User: My target is a DUF3168 domain-containing protein from an unclassified Bradyrhizobium: MLTDPTSAIWDAVKARLLSDPDIASVFADRVYDKIQNTPTFPYISLGAVQVLPELGEGIDAAEVFLTLNSWTRFTGSDALRSGGKYLIAALHDEELQIEGGAVLSILLESSRTIPDPDGVTKHGVYTFQILTDANVL

My starting design is a 74-residue minibinder: MDYYKEKAKNPDISEELRKRLEWYIRIYNLIEQIEKYLKNKGIDFSDDTEEARYYYEILGRLKHAKEKALKKIQ

A model of the two together, with the target as the first chain:
């Protein structure tokens, strides 16, 4: 586990989101790694995590693809646009440092909105490509 | 690079500057590790392979991050 960056990365991402006032204006503190039975909308949840744990011999880094889900219920478009924009702005090309390792690069790889037939629930899917190392200088 | 490593050891700098120096040094060292790996494997920038594209994309991302980190310590 000392070289497993997944939990440290999620902790750093969650901390960054929870500390961001724009995120708070839409999602408050509703950033979850596990979906509760009936979470209060709007919220952000952790999705898929893929780890490429070894880049090569002598390279002290891993690549992680981290997916975040946003869930909003709003009849106007402004809240959805602001929430997604704020989520990207909070993470894309930002510095995320943690004890025992660091996020050296985090970039948005892809985003999409999945249509909801009820017309009021919006589901955003954001995948970030992350380079991290577990070594401490 | 030796300049920045020695500056990071100076007990008189602020903790904020120390953290920024250590961040820059970490990115710099990782780029060197990848470049050494590519040299040892004979993987060249001009190769048109998935492997070469993967590593050179990673280097581009790290060089971008290094440039940003350097600006914060100058």
């Amino acid at each position: 586990m000392l070289t497993d960056p997944t939990s440290a990365i999620w902790d750093a991402v969650k901390a960054r989101l929870l500390s961001d006032p724009d995120i708070a204006s839409v999602f408050a503190d509703r950033v979850y790694d596990k979906i509760q039975n009936t979470p209060t909308f709007p919220y952000i949840s952790l999705g898929a995590v893929q780890v490429l744990p070894e880049l090569g011999e002598g390279i002290d880094a891993a690549e992680v693809f981290l997916t975040l889900n946003s869930w909003t219920r709003f009849t106007g478009s402004d809240a959805l646009r602001s929430g997604g924009k704020y989520l990207i702005a909070a993470l894309h090309d930002e510095e995320l440092q943690i004890e025992g390792g660091a996020v050296l690069s985090i970039l948005l790889e892809s985003s999409r909105t999945i249509p909801d037939p009820d017309g009021v629930t919006k589901h955003g899917v954001y995948t970030f490509q992350i380079l991290t190392d577990a070594n401490v200088l | 690079m030796d300049y920045y490593k020695e500056k990071a050891k100076n007990p008189d700098i602020s903790e904020e500057l120390r953290k920024r120096l250590e961040w820059y040094i970490r990115i710099y060292n990782l780029i060197e590790q990848i470049e050494k790996y590519l040299k040892n494997k004979g993987i060249d920038f001009s190769d048109d392979t998935e492997e070469a594209r993967y590593y050179y994309e990673i280097l581009g991302r790290l060089k971008h991050a290094k440039e940003k980190a350097l600006k914060k310590i100058q």

Where do they meet?

Expert: Binder helix 2 lies along the target's G56–D60 loop and around L104. Helix 3 crosses target L55, the strand residues E63, L107, Q129 and L131, and loop residues D93 and E95. All structures and binding effects here are computed predictions, not measurements. Each mutant is compared with the reference, the best design so far.

User: Is the binder with L30W predicted to be weaker or stronger?

Expert: Weaker. L30, on helix 2, rests against target A61 and L104. Tryptophan keeps both, reaches D60 and hydrogen-bonds to D133, but the binder's Q33 loses its packing against I59 and D60. The large ring may crowd its neighbour.

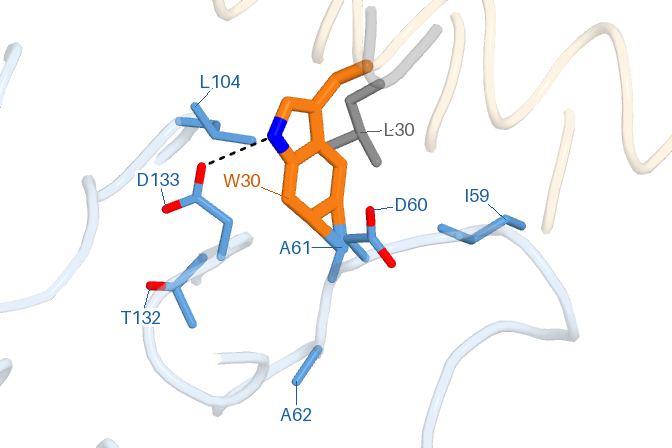
L30W near target A61, L104 and D133, with the old side chain gray, the new one orange and target residues blue. Dashes in these pictures mark polar contacts in a single prediction; a bond that most other predictions lack is treated as absent in the text.

User: Suppose K19P/E22Q/Y54D were present. Would the predicted binding be poorer?

Expert: Yes, poorer. Positions 19 and 22 make no lasting target contact either way. On helix 3, Y54 leans on target L55 and hydrogen-bonds to E63, while aspartate does neither and brings a like charge toward E63. That is a plausible cause, though the proline could also disturb helix 2.

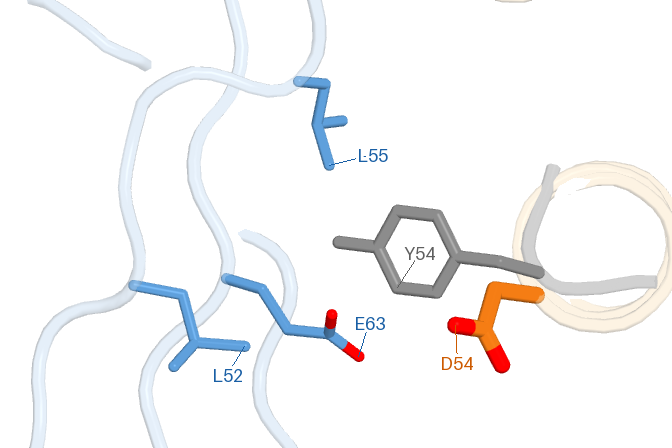
Y54D with target L52, L55 and E63.

User: Is the computed effect of Q33W on affinity positive, negative or null?

Expert: Negative. Q33 lies along target G58–D60 and hydrogen-bonds to both the backbone and side chain of D60. Tryptophan bonds to the G58 backbone instead and lets go of D60, which a slim, flexible amide seems to suit better.

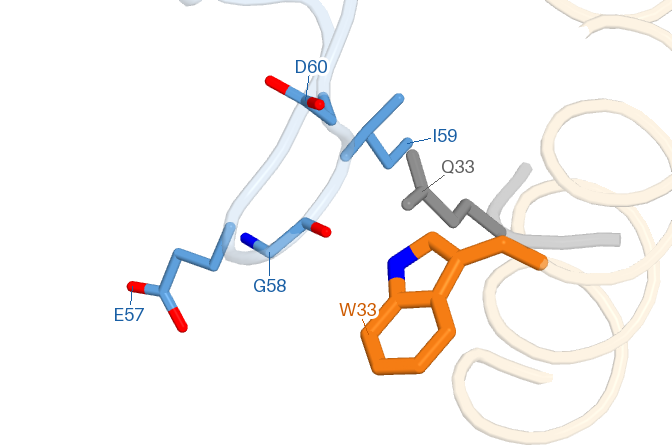
Q33W beside the target's E57–D60 stretch.

User: Does E22R/E57V/H64N come out weaker or stronger?

Expert: Weaker, in the prediction. Position 22 stays clear of the target, and valine at 57 gives up only a glancing touch on Q129. On helix 3, H64 hydrogen-bonds to target D93, which the shorter asparagine does not, and binder I58 slips off L55. The lost bond may matter, but it isn't isolated.

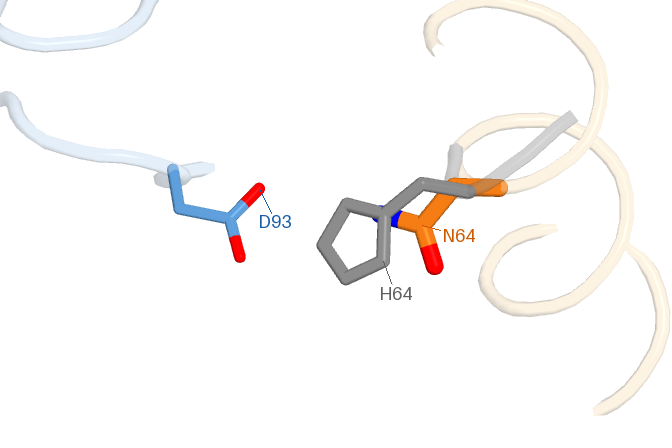
H64N with target D93.

User: Would E67D make a poorer binder?

Expert: No, a better one is predicted. Neither acid at this helix 3 position holds a target contact. Elsewhere, binder R26 gains target G101 and W23 loses V103, which doesn't readily explain the gain. E67D is carried forward in the new reference.

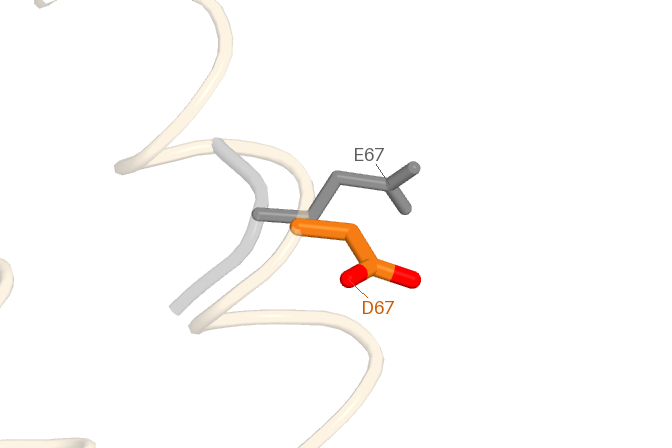
E67D, with no target residue close enough to draw.

User: What effect does Y54F/E57Q/R61E have on affinity?

Expert: A strongly negative one, as modelled. R61, on helix 3, forms a salt bridge with target E63 and lies across L107, Q129 and L131, whereas glutamate keeps only L107. F54 still touches L55 and E63 but lacks the hydroxyl for a hydrogen bond. Q57 removes a like charge near E63, yet the charge reversal at 61 and the lost bond probably outweigh that relief.

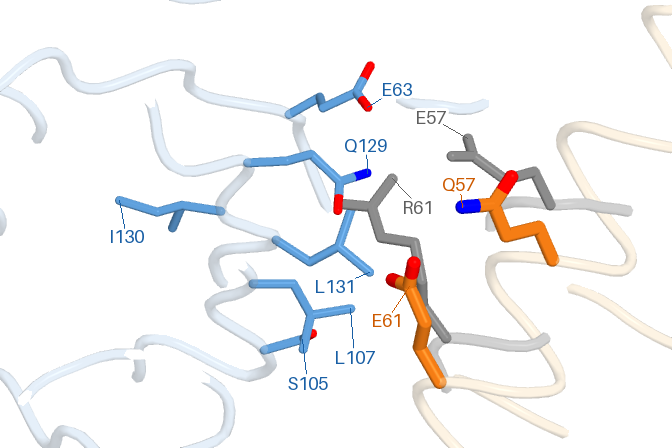
R61E and E57Q near target E63, L107, Q129 and L131.

User: Weaker or stronger with R61K alone?

Expert: Neither, by prediction. Lysine gives up the E63 salt bridge and L131, but stays against L107 and Q129 and hydrogen-bonds to Q129. The binder also loses some packing at target L55 and gains some at L104. The salt bridge appears replaceable, and the reference keeps R61.

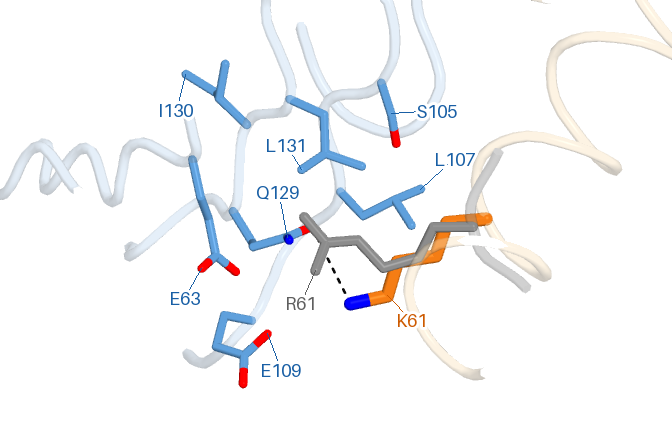
R61K among target E63, L107, Q129 and L131.

User: Suppose W23R were present. Would binding suffer?

Expert: No, it is expected to be about as good as before. On helix 2, W23 covers target E95, Q97, A102 and L104. Arginine keeps E95 and hydrogen-bonds to the backbone of V103 and L104, apparently an even trade for the ring's packing. W23 stays.

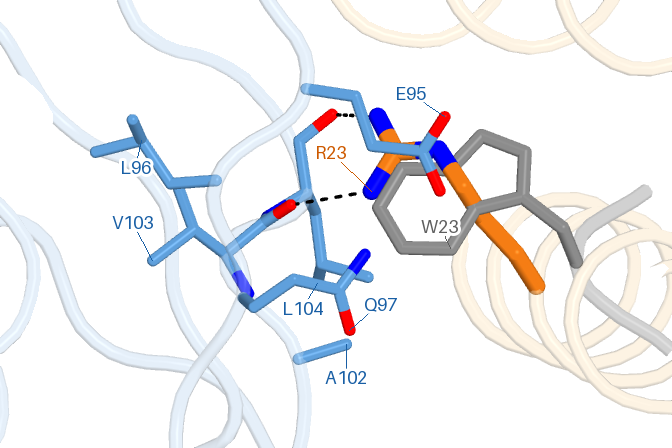
W23R with target E95, Q97 and A102–L104.

User: Is the predicted effect of A65K positive, negative or null?

Expert: Null. A65, on helix 3, only grazes target L104. Lysine adds a salt bridge to D93 and touches S105, but binder R61 loses E63 and Q129, and I58 loses L55. The gains and losses may cancel.

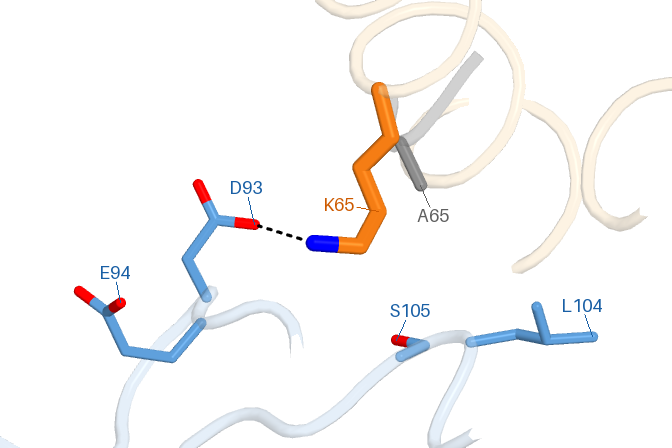
A65K near target D93, L104 and S105.

User: Is the binder with I34F weaker or stronger?

Expert: Much weaker, as computed. Both side chains at this helix 2 position meet target I59, but with phenylalanine the neighbouring Q33 loses I59, and binder W23 and R26 lose E95 and G101. Despite new contacts at target L104 and S105, the bulkier ring may shift the helix out of its fit.

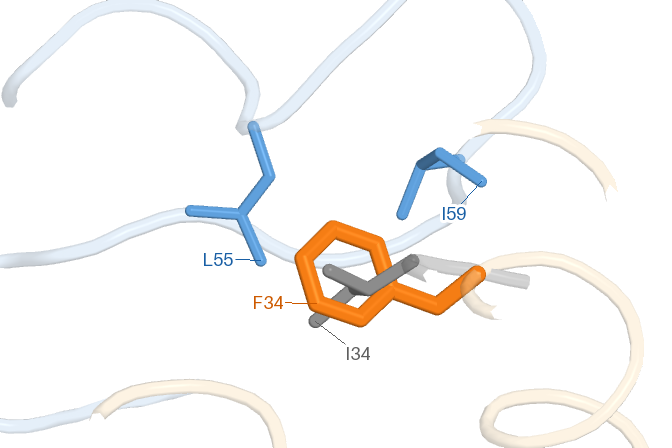
I34F with target L55 and I59.

User: Would K68Y leave the binder poorer?

Expert: Yes, far poorer in the model. K68, on helix 3, grips target D93 through a salt bridge, a backbone hydrogen bond and packing. Uncharged tyrosine keeps none of this, and the salt bridges from binder K72 to E95 and R61 to E63 also go. K68 seems to anchor this end of the helix.

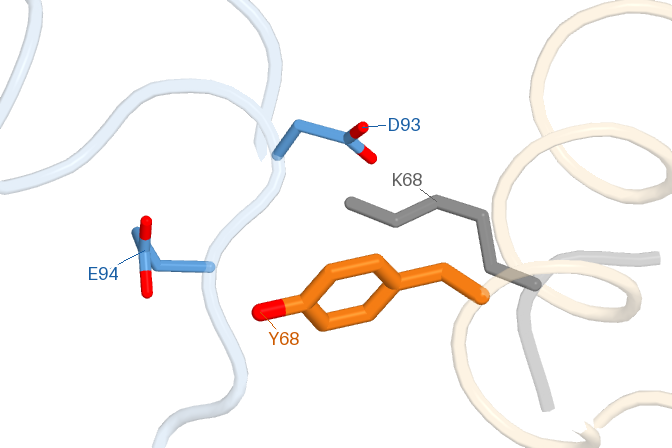
K68Y beside target D93 and E94.

User: How does Y37H affect predicted affinity?

Expert: Negatively. Y37, on helix 2, sits against target G56 and I59. Histidine keeps both and adds a hydrogen bond to the E57 backbone, while binder I58 loses L55. The contacts don't clearly explain the decline, though the smaller, more polar ring may cover the loop less well.

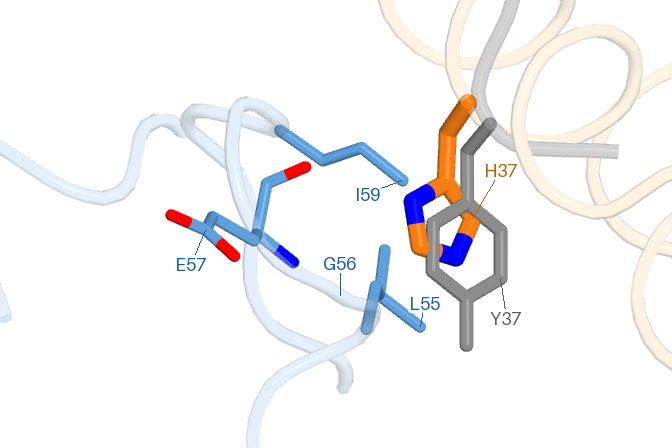
Y37H with target L55, G56, E57 and I59.

User: Weaker or stronger: the binder with Y54R/E57L/L62H?

Expert: It is predicted to be far weaker. R54 keeps target L55, forms a salt bridge with E63 and bonds to the P53 backbone, and L57 removes a like charge near E63. H62 keeps leucine's contact with L131 and bonds to S105. However, binder R61 loses its salt bridge and I58 loses L55. A polar ring against hydrophobic L131 may be costly, but any of these helix 3 substitutions could contribute.

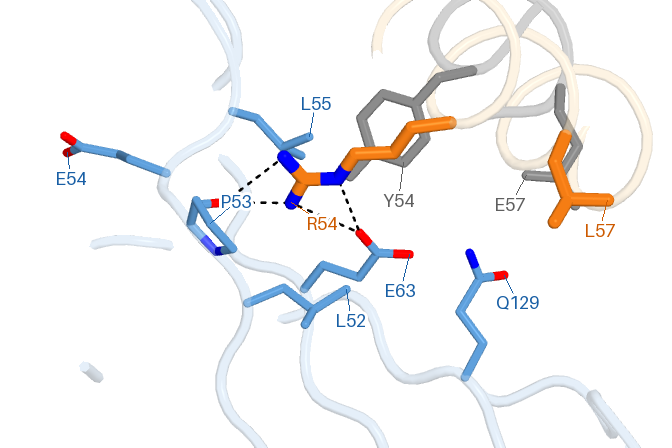
Y54R and E57L near target P53, L55, E63 and Q129.

User: Suppose Q33V/I34P/Y37F were present. Would this be a poorer binder?

Expert: Yes, a much poorer one is expected. V33 keeps target G58 and I59 but loses D60 and its hydrogen bonds, P34 only brushes I59, and F37 leaves G56 and I59. Proline may also bend helix 2, so the whole grip on this loop probably loosens.

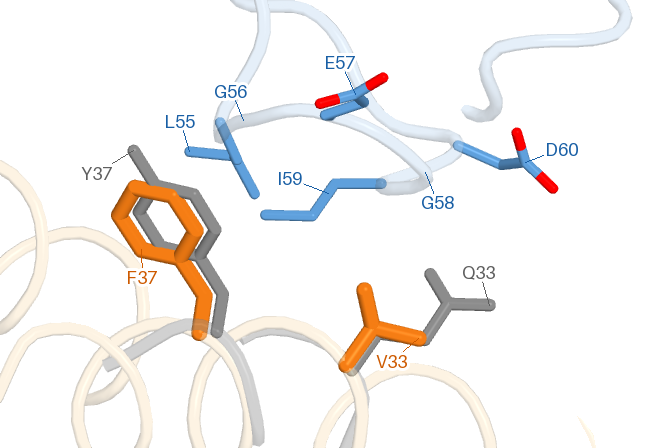
Q33V and Y37F along target L55–D60.

User: Is the effect of L30A/L38A/R61A positive, negative or null?

Expert: Positive, according to the prediction. Position 30 loses target A61, position 38 has no steady contact either way, and alanine at 61 loses the E63 salt bridge and only skims the strands. Meanwhile binder I27 gains L104, R26 gains packing with D133, and W23 trades A102 and L104 for a bond to the V103 backbone. Smaller side chains may let the helices settle differently, though no single substitution can be credited. All three join E67D in the reference.

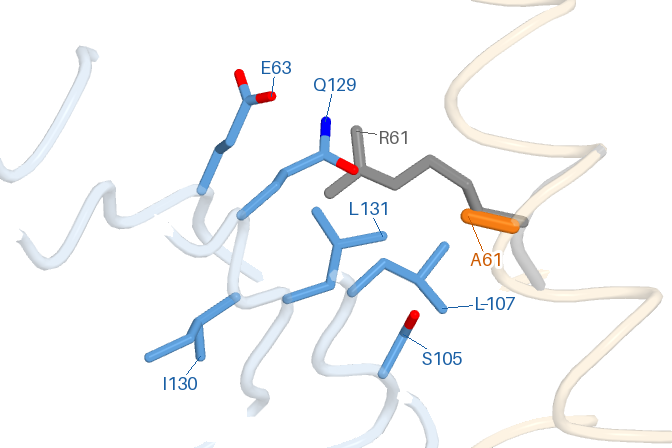
R61A facing target E63, L107, Q129 and L131.

User: Does Y55V make the binder weaker or stronger?

Expert: Weaker, as modelled. Y55, on helix 3, hydrogen-bonds to the backbone of target L55. Valine is short, has no hydroxyl and loses the contact, which likely accounts for the decline.

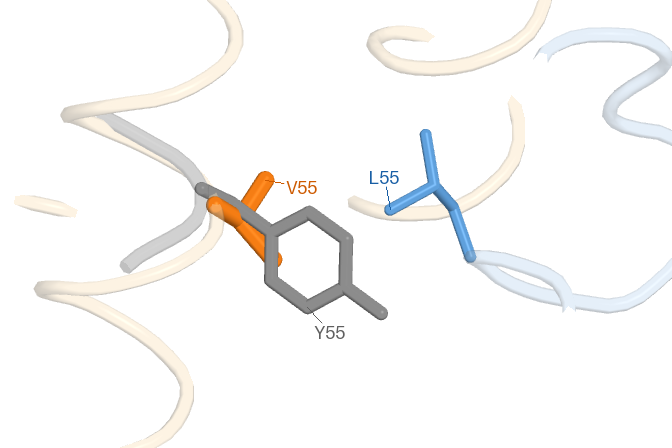
Y55V with target L55.

User: Would K7L make for poorer binding?

Expert: No, predicted binding is about the same. Position 7 is on helix 1, where neither side chain engages the target. The reference keeps K7.

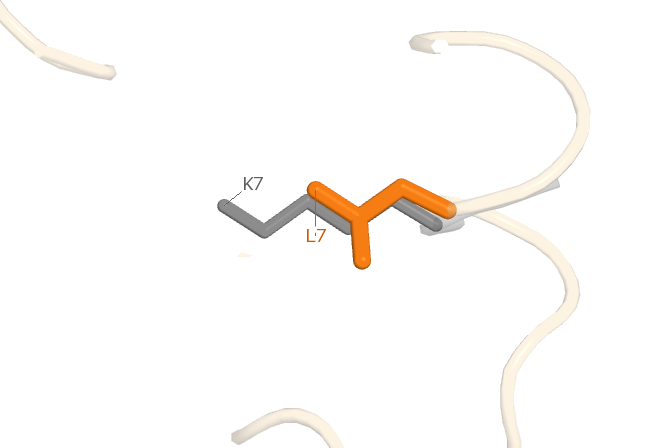
K7L, with no target residue near enough to draw.

User: And is A61K positive, negative or null for affinity?

Expert: Positive, in the computed comparison. Where alanine hardly reaches the strands, lysine lies against target L107 and Q129 and hydrogen-bonds to Q129. Binder R26 also gains A102, and K72 forms a salt bridge with E95. Lysine only matched arginine earlier, but against alanine it probably fills a vacant spot. It is carried forward.

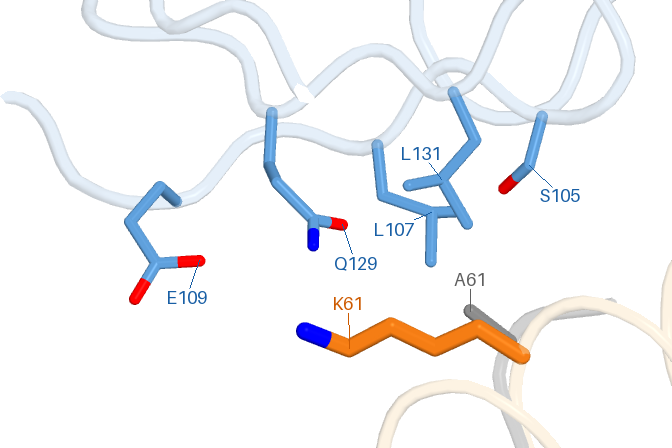
A61K with target S105, L107, Q129 and L131.

User: Which design is best overall?

Expert: The one with L30A/L38A/R61K/E67D relative to the start. It is predicted to bind far better, with a confidently modelled interface.

Its sequence is: MDYYKEKAKNPDISEELRKRLEWYIRIYNAIEQIEKYAKNKGIDFSDDTEEARYYYEILGKLKHAKDKALKKIQ

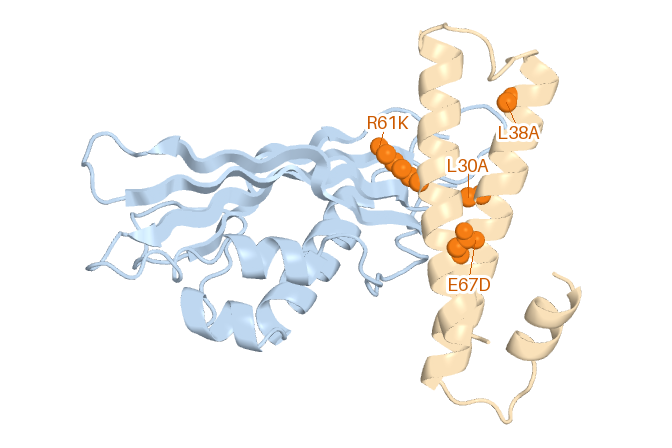
The final complex, with the target pale blue, the binder pale orange and side chains that differ from the start as orange spheres.

User: So what does this target want from a binder?

Expert: On helix 2, the predictions favor a close fit to the target's G56–D60 loop: glutamine at 33 to bond with D60, isoleucine at 34 against I59, and tyrosine at 37. Further along, binder I27 meets L104, R26 pairs with D133, and position 23 accepts tryptophan or arginine.

On helix 3, they favor tyrosines at 54 and 55 for hydrogen bonds to target E63 and the L55 backbone, hydrophobic I58 and L62 against L131, and lysine at 61 reaching L107 and Q129. Binder H64 and especially K68 hold target D93, while R20 and K72 pair with E95. Aspartate at 67 helps for unclear reasons, and the alanines at 30 and 38 are supported only in combination.

The predictions disfavor bulky rings at 30, 33 and 34, and losing K68 or Y55. Acids facing target E63 and prolines in helix 2 also look risky, though they appear only alongside other substitutions. An added hydrogen bond or salt bridge is no guarantee of better predicted binding, especially when neighbouring contacts give way.